# Minibinder design against MepH

The target is the murein DD-endopeptidase MepH from Enterobacteriaceae.

Target sequence: MAIHRLEQQLGKPYVWGGTRPDQGFDCSGLVFYAYNKILEAKLPRTANEMYHYRRATIVANNDLRRGDLLFFHIHSREIADHMGVYLGDGQFIESPRTGETIRVSRLAEPFWQDHFLGARRILTEETIL

Starting minibinder: DELERELRRRVEELAEEAKEVAGGEEVLSEKDIEELVRKLKAFKESKDDEYKSAPAEISVKLFFEKLVGGNERLRRLFAKFLQSVN

Predicted structure:
Amino acid sequence: MAIHRLEQQLGKPYVWGGTRPDQGFDCSGLVFYAYNKILEAKLPRTANEMYHYRRATIVANNDLRRGDLLFFHIHSREIADHMGVYLGDGQFIESPRTGETIRVSRLAEPFWQDHFLGARRILTEETIL
Amino acid sequence: DELERELRRRVEELAEEAKEVAGGEEVLSEKDIEELVRKLKAFKESKDDEYKSAPAEISVKLFFEKLVGGNERLRRLFAKFLQSVN
């Protein structure tokens, strides 16, 4: 259900600060929109806050599941400044940057490998309404 | 040089618009204008190399975030500006 909400946004524009389908989304705004309708305790707004969110479980790289949040450090060495959602099969959905649209990207591509910070799981029986 | 002069002009226009949105209060100081021009130039000059342009754009966004201070009208103005210089 959260994944379906994400996939419905494919092709919509990246908009810094955006959290709505009619506006467009930034990286964390997409996740904020798709997940907070179904979570008992809401996610915080920014990628770095989500990366450090105490209700999310740290996920090892070899244990990724569909719906896990993927975090990247593109500008900073220690701050999660970009994110997407794992779809399985090495793919994730993301709102990338200004001038581009929400898309499916591959985690194996060098750019994403070089900036990968870690993964978190928030969708569990304990967190879903 | 030509890029820098164009960016300076556009950022000065942005500064005037931001002041209006903020009810007449200065949002971008002269130092802020100079710094934003440098960051935008770095972003524009790096457009063919994602390894450089992605972090450069994030640097601009972080700069804007400090100025917004919770003012959603400023955020929308800066978001439109960023789209226009992309």
């Amino acid at each position: 259900m959260a994944i379906h909400r994400l996939e419905q946004q494919l092709g919509k524009p990246y908009v810094w600060g955006g959290t709505r389908p009619d506006q467009g989304f930034d990286c964390s705004g997409l996740v904020f929109y798709a997940y907070n309708k179904i979570l008992e305790a809401k996610l915080p707004r920014t990628a770095n806050e989500m990366y450090h969110y105490r209700r999310a479980t740290i996920v090892a790289n070899n244990d990724l599941r569909r719906g896990d949040l993927l975090f990247f450090h593109i500008h900073s060495r220690e701050i999660a400044d970009h994110m997407g959602v794992y779809l399985g099969d090495g793919q994730f959905i993301e709102s990338p940057r200004t001038g581009e649209t929400i898309r499916v990207s591959r985690l194996a591509e060098p750019f994403w490998q070089d900036h990968f910070l870690g993964a978190r799981r928030i969708l569990t029986e304990e967190t879903i309404l | 040089d030509e890029l820098e002069r164009e960016l300076r002009r556009r950022v000065e226009e942005l500064a005037e618009e931001a002041k209006e949105v903020a009810g007449g209060e200065e949002v971008l100081s002269e130092k802020d204008i100079e710094e934003l021009v440098r960051k935008l130039k770095a972003f524009k000059e790096s457009k063919d190399d994602e390894y450089k342009s992605a972090p450069a754009e994030i640097s601009v966004k972080l700069f804007f975030e400090k100025l917004v201070g919770g003012n959603e009208r400023l955020r929308r103005l800066f978001a439109k500006f960023l789209q226009s210089v992309n």

All structures and effects described here are computed predictions, and none has been measured in an experiment.

Mutant 1. Our model suggests that S53G, A54W, S59E and F63K together enhance recognition of the target. In binder helix 3, A54 touches only target F111, whereas W54 fills a pocket lined by target I74, H82, P96, R97, F111 and W112. E59 hydrogen-bonds to target H75, which serine only grazes. The G53 backbone gains a hydrogen bond to target R97, while binder E50 loses its salt bridge there. Position 63 stays off the interface. All four mutations are carried forward.

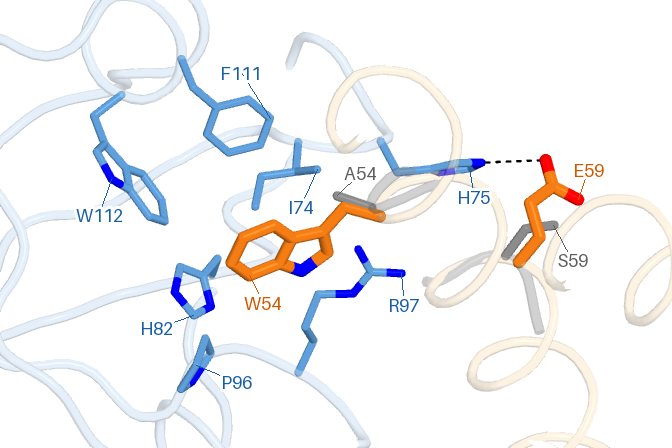
A54W and S59E, with old side chains gray, new ones orange, and target I74, H75, H82, P96, R97, F111 and W112 blue. Each close-up shows one of several predicted models, with close polar atoms joined by dashes; the text follows the consensus of the predictions, so the two can differ.

Mutant 2. When I58N, L82Q and Q83N are applied, binding should weaken. In helix 3, I58 rests against target I74, H75 and D81; asparagine hydrogen-bonds to D81 but leaves H75. In helix 4, Q82 settles against target W16, and position 83 remains peripheral. The new polar bonds may not repay the loss of hydrophobic packing, though the three effects cannot be separated.

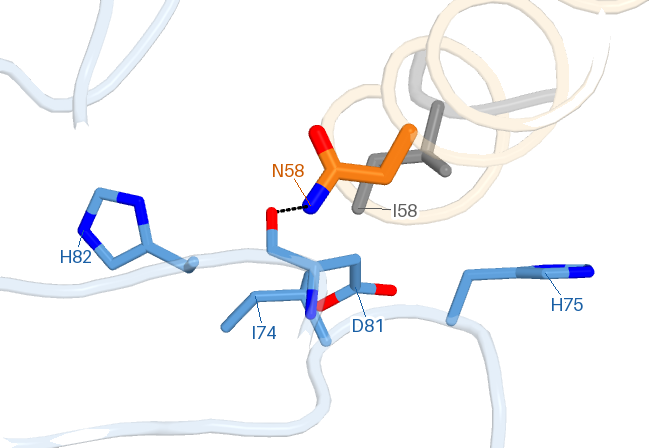
I58N beside target I74, H75, D81 and H82.

Mutant 3. The E50D, I58K, E59I and L82M mutant should bind far less avidly than the best design so far. It has no reliable predicted placement, so its contacts are unknown. Plausibly, K58 puts a charge where isoleucine lies against target I74 and H75, while I59 cannot keep glutamate's hydrogen bond to H75. The other mutations may also contribute.

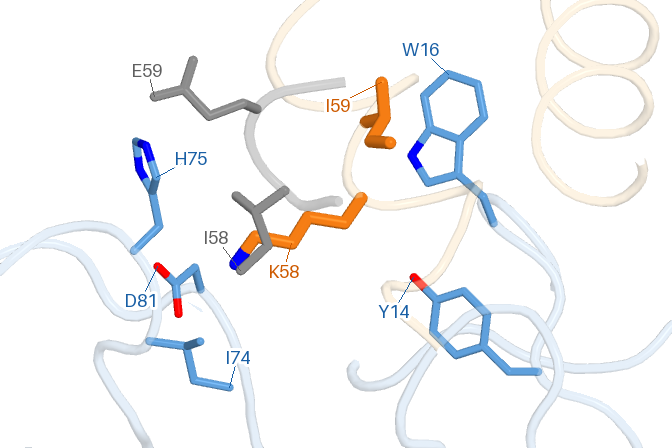
I58K and E59I overlaid on the earlier pose, near target I74, H75 and D81.

Mutant 4. F64Q is a large predicted loss for binding. F64, in helix 3, lies against target W16, and with glutamine there the model cannot dock the binder with confidence. A flexible polar amide is probably a poor substitute for an aromatic ring against the broad face of tryptophan.

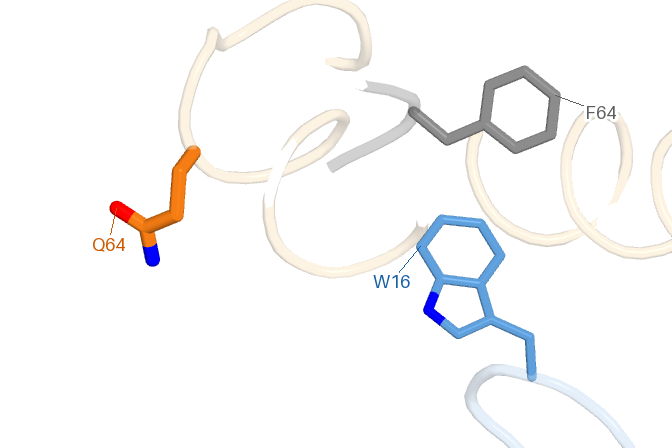
F64Q overlaid on the earlier pose, beside target W16.

Mutant 5. Our model suggests that W54L greatly hinders recognition of the target. Leucine still touches target I74, R97 and F111 but no longer reaches H82, P96 or W112. Binder E65 gains contact with target W16, without making up the difference. Hydrophobicity alone seems insufficient in a pocket that accommodates a large, flat indole.

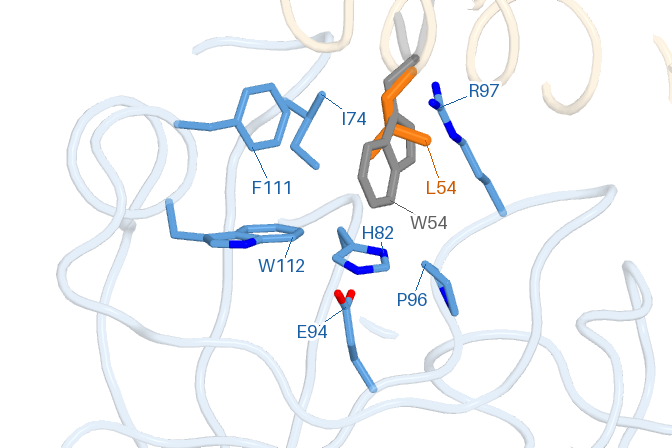
W54L among target I74, H82, P96, R97, F111 and W112.

Mutant 6. When W54A is applied, binding should weaken sharply. Alanine gives up the pocket apart from a glancing contact with target R97. The binder shifts, its Y51 disengages from target D114 and H115, and its R75 approaches the like-charged target R45. This single reversion supports W54 as an important part of the gain in mutant 1.

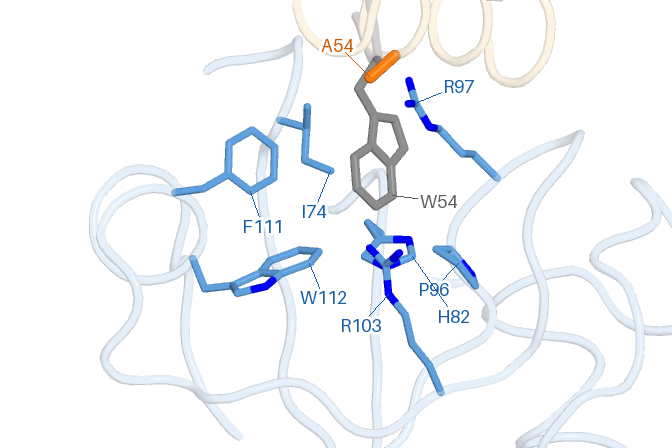
W54A among target I74, H82, P96, R97, F111 and W112.

Mutant 7. The E65Q mutant should bind much less avidly than the best design so far. Either side chain at this helix 3 position only brushes target W16, and glutamine also skims target T46. Farther away, binder E50 and Y51 trade contacts with target F111 and D114 for R97, R103 and E109. The local contacts do not explain so large a loss.

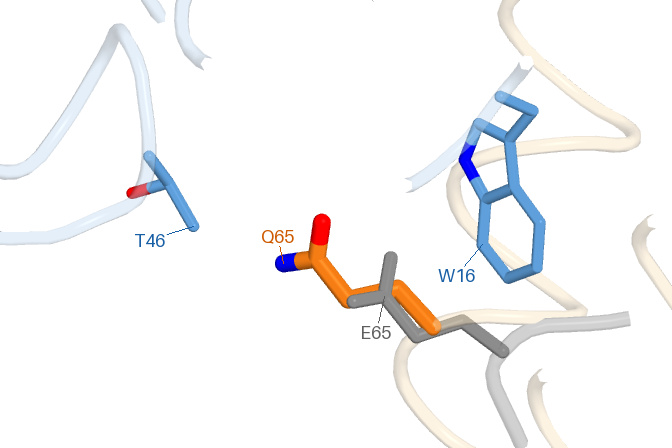
E65Q near target W16 and T46.

Mutant 8. E59S is a predicted loss for binding. Serine remains against target H75 but loses the hydrogen bond, presumably because it is too short. Other contacts rearrange, including a new bond from the binder's P55 backbone to H75, which apparently does not replace what glutamate offers.

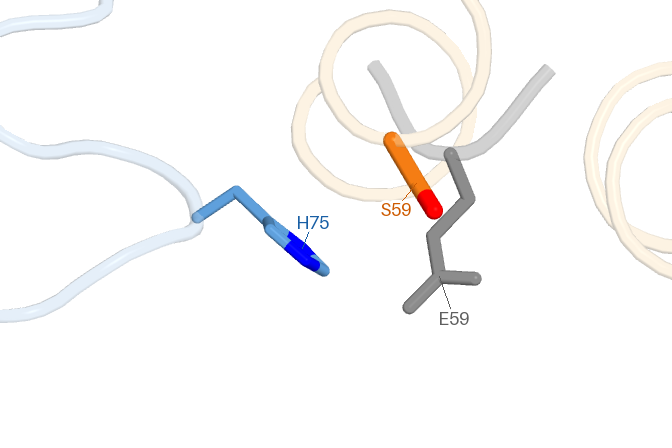
E59S beside target H75.

Mutant 9. Our model suggests that E50D, W54F, E57N and V68L together severely hinder recognition. No dependable complex emerges. F54 offers the pocket a smaller ring, and neutral N57 cannot form the salt bridge to target R97 made by E57, which also hydrogen-bonds to target T98. Both are plausible causes, but neither is tested alone.

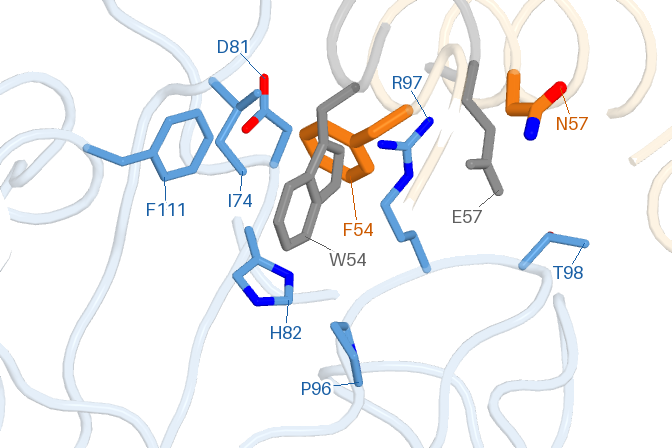
W54F and E57N overlaid on the earlier pose, near target I74, H82, P96, R97, T98 and F111.

Mutant 10. When W54V is applied, the hold on the target should weaken greatly. Of the target's pocket residues, valine retains only R97, and binder Y51 lets go of target D114 and H115. Like leucine and alanine, valine appears too small to span the site.

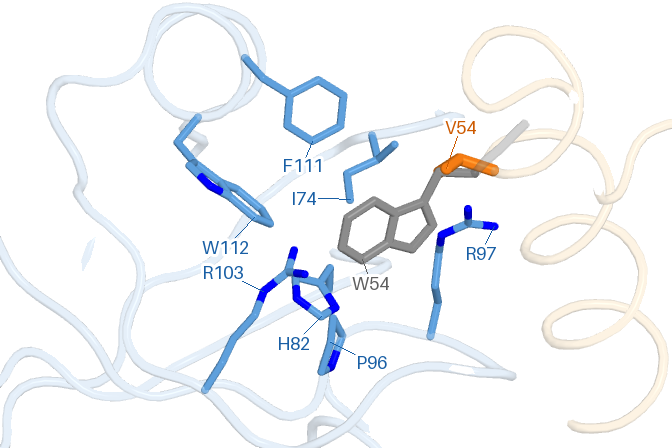
W54V among target I74, H82, P96, R97, F111 and W112.

Mutant 11. The P55Y, E59T, Q83E and N86Y mutant should bind far less avidly than the best design so far. In helix 3, Y55 keeps proline's contact with target I74 and hydrogen-bonds to target H115, but leaves H75. T59 loses the hydrogen bond to that same H75. Terminal Y86 adds a bond to target T98, while E83 makes no lasting contact. A looser grip around H75 may outweigh the additions.

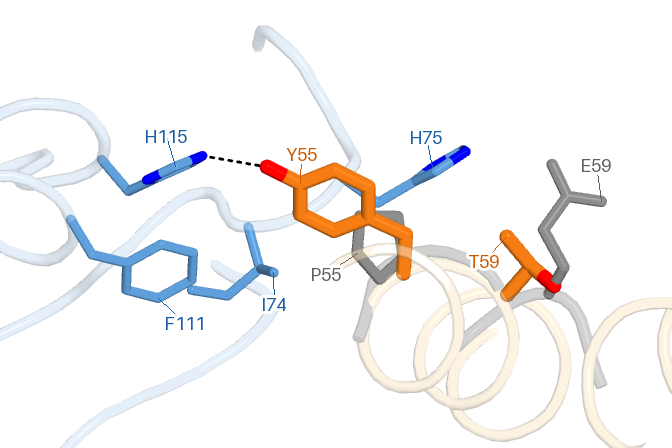
P55Y and E59T with target I74, H75, F111 and H115.

Mutant 12. F43D is predicted to be roughly binding-neutral. In helix 2, F43 only grazes target R97, whereas aspartate forms a salt bridge with it. Meanwhile, binder E50 and Y51 exchange contacts with target F111 and D114 for R103 and E109. The gains and losses may cancel, and the mutation is not kept.

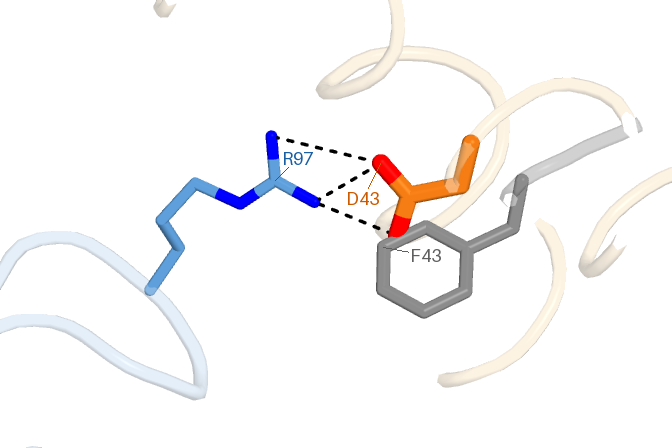
F43D beside target R97.

Mutant 13. The K61E mutant should bind more avidly than the best design so far, which is still mutant 1. Both side chains hydrogen-bond from helix 3 to target Y14 and lie against target W16, so the contacts do not explain the gain. A negative charge may simply suit the surroundings better. K61E is carried forward.

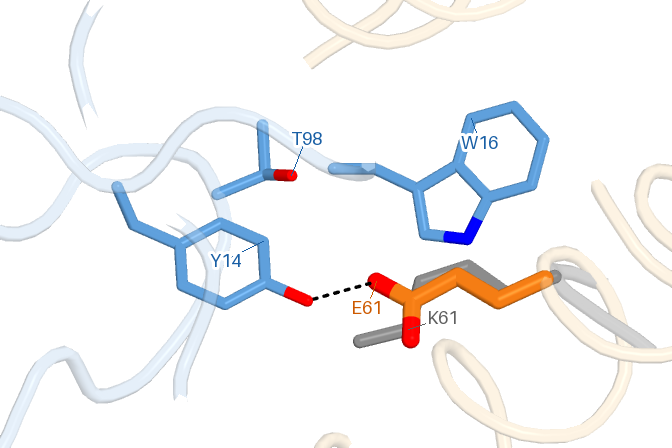
K61E with target Y14, W16 and T98.

Mutant 14. Combining F43W, E65A and F78M is a predicted gain for binding. In helix 4, M78 nestles against target W16, which phenylalanine only skims, while A65 largely withdraws from it. W43 lightly touches target R97. Elsewhere, binder R75 gains a hydrogen bond to the W16 backbone, and binder K52 and E57 engage R97, although some loop contacts are lost. Flexible methionine and small alanine may improve the fit around W16, but no mutation can be credited individually. All three are carried forward.

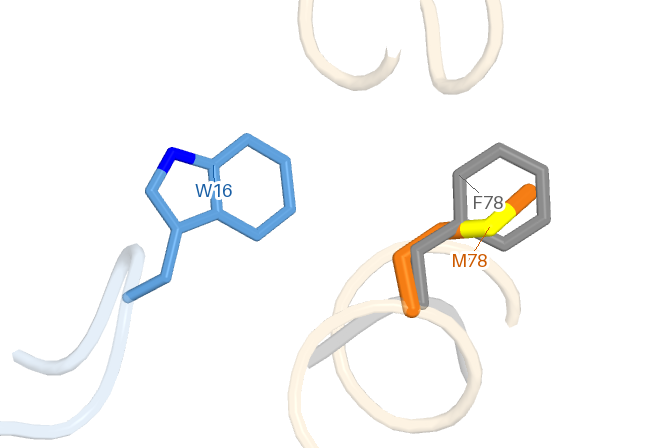
F78M beside target W16.

Mutant 15. Our model suggests that W54L, applied to this updated design, strongly hinders recognition. Leucine keeps target H82 this time, along with I74, R97 and F111, but again misses P96 and W112. Binder K52 and E57 also lose their bonds to R97. The intervening mutations do not seem to relieve the dependence on tryptophan.

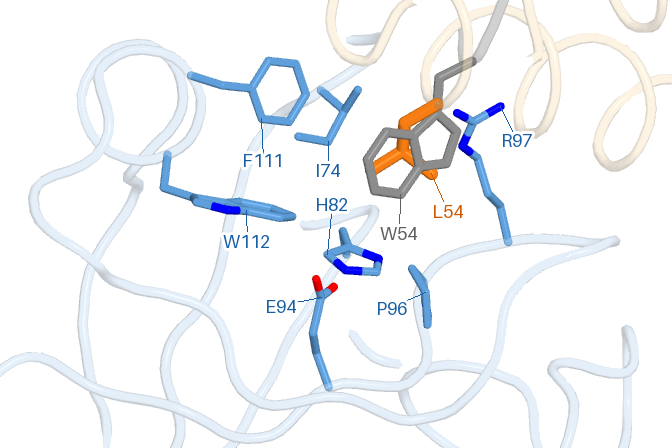
W54L among target I74, H82, E94, P96, R97, F111 and W112.

Mutant 16. When Y51F, E59P, E61A and R76K are applied, binding should weaken drastically. The model finds no trustworthy arrangement for the pair. P59 and A61 cannot make the glutamates' hydrogen bonds to target H75 and Y14, and proline may also distort helix 3. The changes at loop position 51 and peripheral position 76 look milder but cannot be excluded.

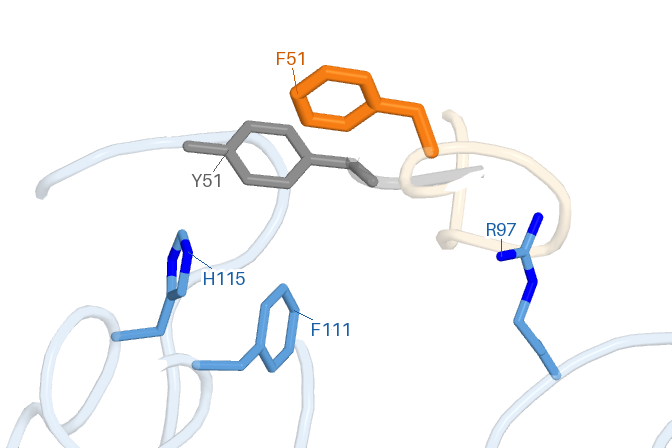
Y51F overlaid on the earlier pose, near target R97, F111 and H115.

Mutant 17. The E59G, R75K and R76K mutant should bind much less avidly than the best design so far. G59 loses the hydrogen bond to target H75. R75 lies along target W16 and G17 and bonds to the W16 backbone, whereas lysine hardly reaches W16. K76 drops a faint contact with target Q23. Positive charge alone seems not to reproduce arginine's contacts, though glycine in helix 3 may account for much of the loss.

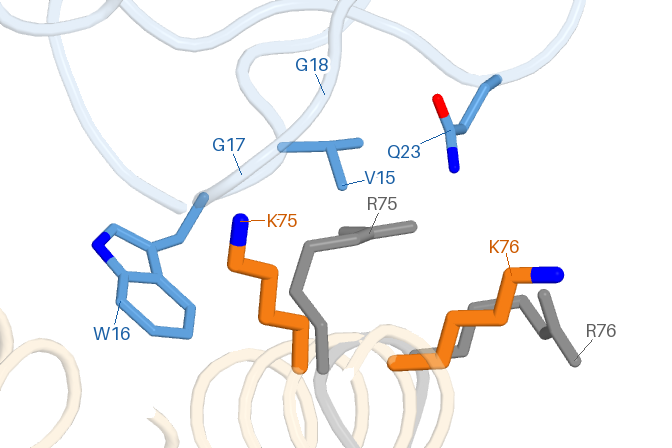
R75K and R76K near target V15, W16, G17, G18 and Q23.

Mutant 18. E59D is an expected loss for binding. Aspartate keeps both the packing and the hydrogen bond with target H75, but binder K52 and E57 lose their bonds to target R97 as other contacts form. The shorter side chain may hold H75 only at some cost to the fit elsewhere.

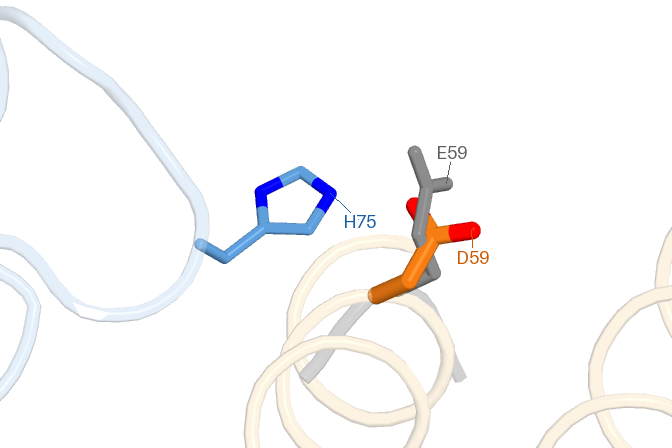
E59D beside target H75.

Mutant 19. Our model suggests that L82S severely hinders recognition of the target. L82 presses against target W16 from helix 4, and with serine the binder's position becomes uncertain. A small polar side chain probably leaves a gap in the hydrophobic cover over W16 and may also loosen the binder's own fold.

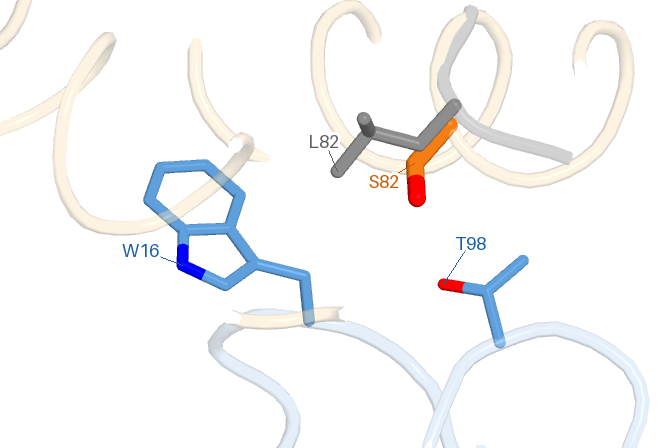
L82S overlaid on the earlier pose, near target W16 and T98.

The best design overall is mutant 14, which is predicted to bind far better than the starting design, with a confidently modelled interface. It carries F43W, S53G, A54W, S59E, K61E, F63K, E65A and F78M.

Final sequence: DELERELRRRVEELAEEAKEVAGGEEVLSEKDIEELVRKLKAWKESKDDEYKGWPAEIEVELKFAKLVGGNERLRRLMAKFLQSVN

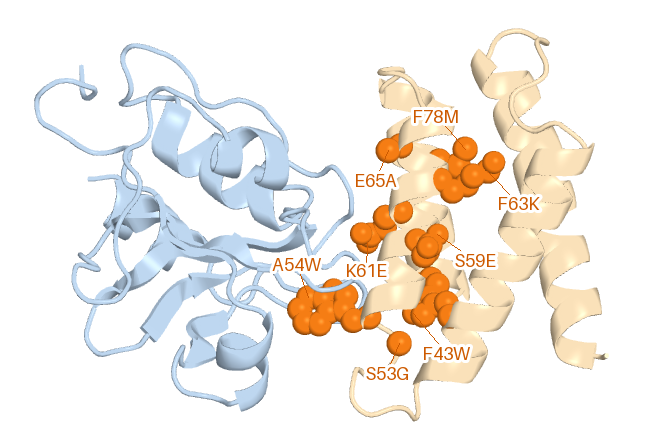
The final complex, with the target pale blue, the binder pale orange and side chains that differ from the start as orange spheres.

The predictions most clearly favor tryptophan at binder position 54, filling the pocket of target I74, H82, P96, R97, F111 and W112. Around it, binder Y51 covers target F111 and H115, acidic E57 engages target R97 and T98, and nonpolar P55 and I58 rest on target I74 and H75, although these four binder positions are only mutated in combinations. At position 59, glutamate is preferred to the shorter serine or aspartate as a partner for H75.

The predictions also favor a hydrophobic cradle for target W16, built from binder F64, V68, M78 and L82. At its edges, binder R75 bonds to the W16 backbone, and glutamate is preferred to lysine at position 61, beside target Y14. The changes to avoid are smaller side chains at 54, polar ones at 64 or 82, and glutamine at 65, along with, less certainly, polar or charged residues at 58 and helix breakers at 59. Extra hydrogen bonds or salt bridges do not by themselves ensure better predicted binding.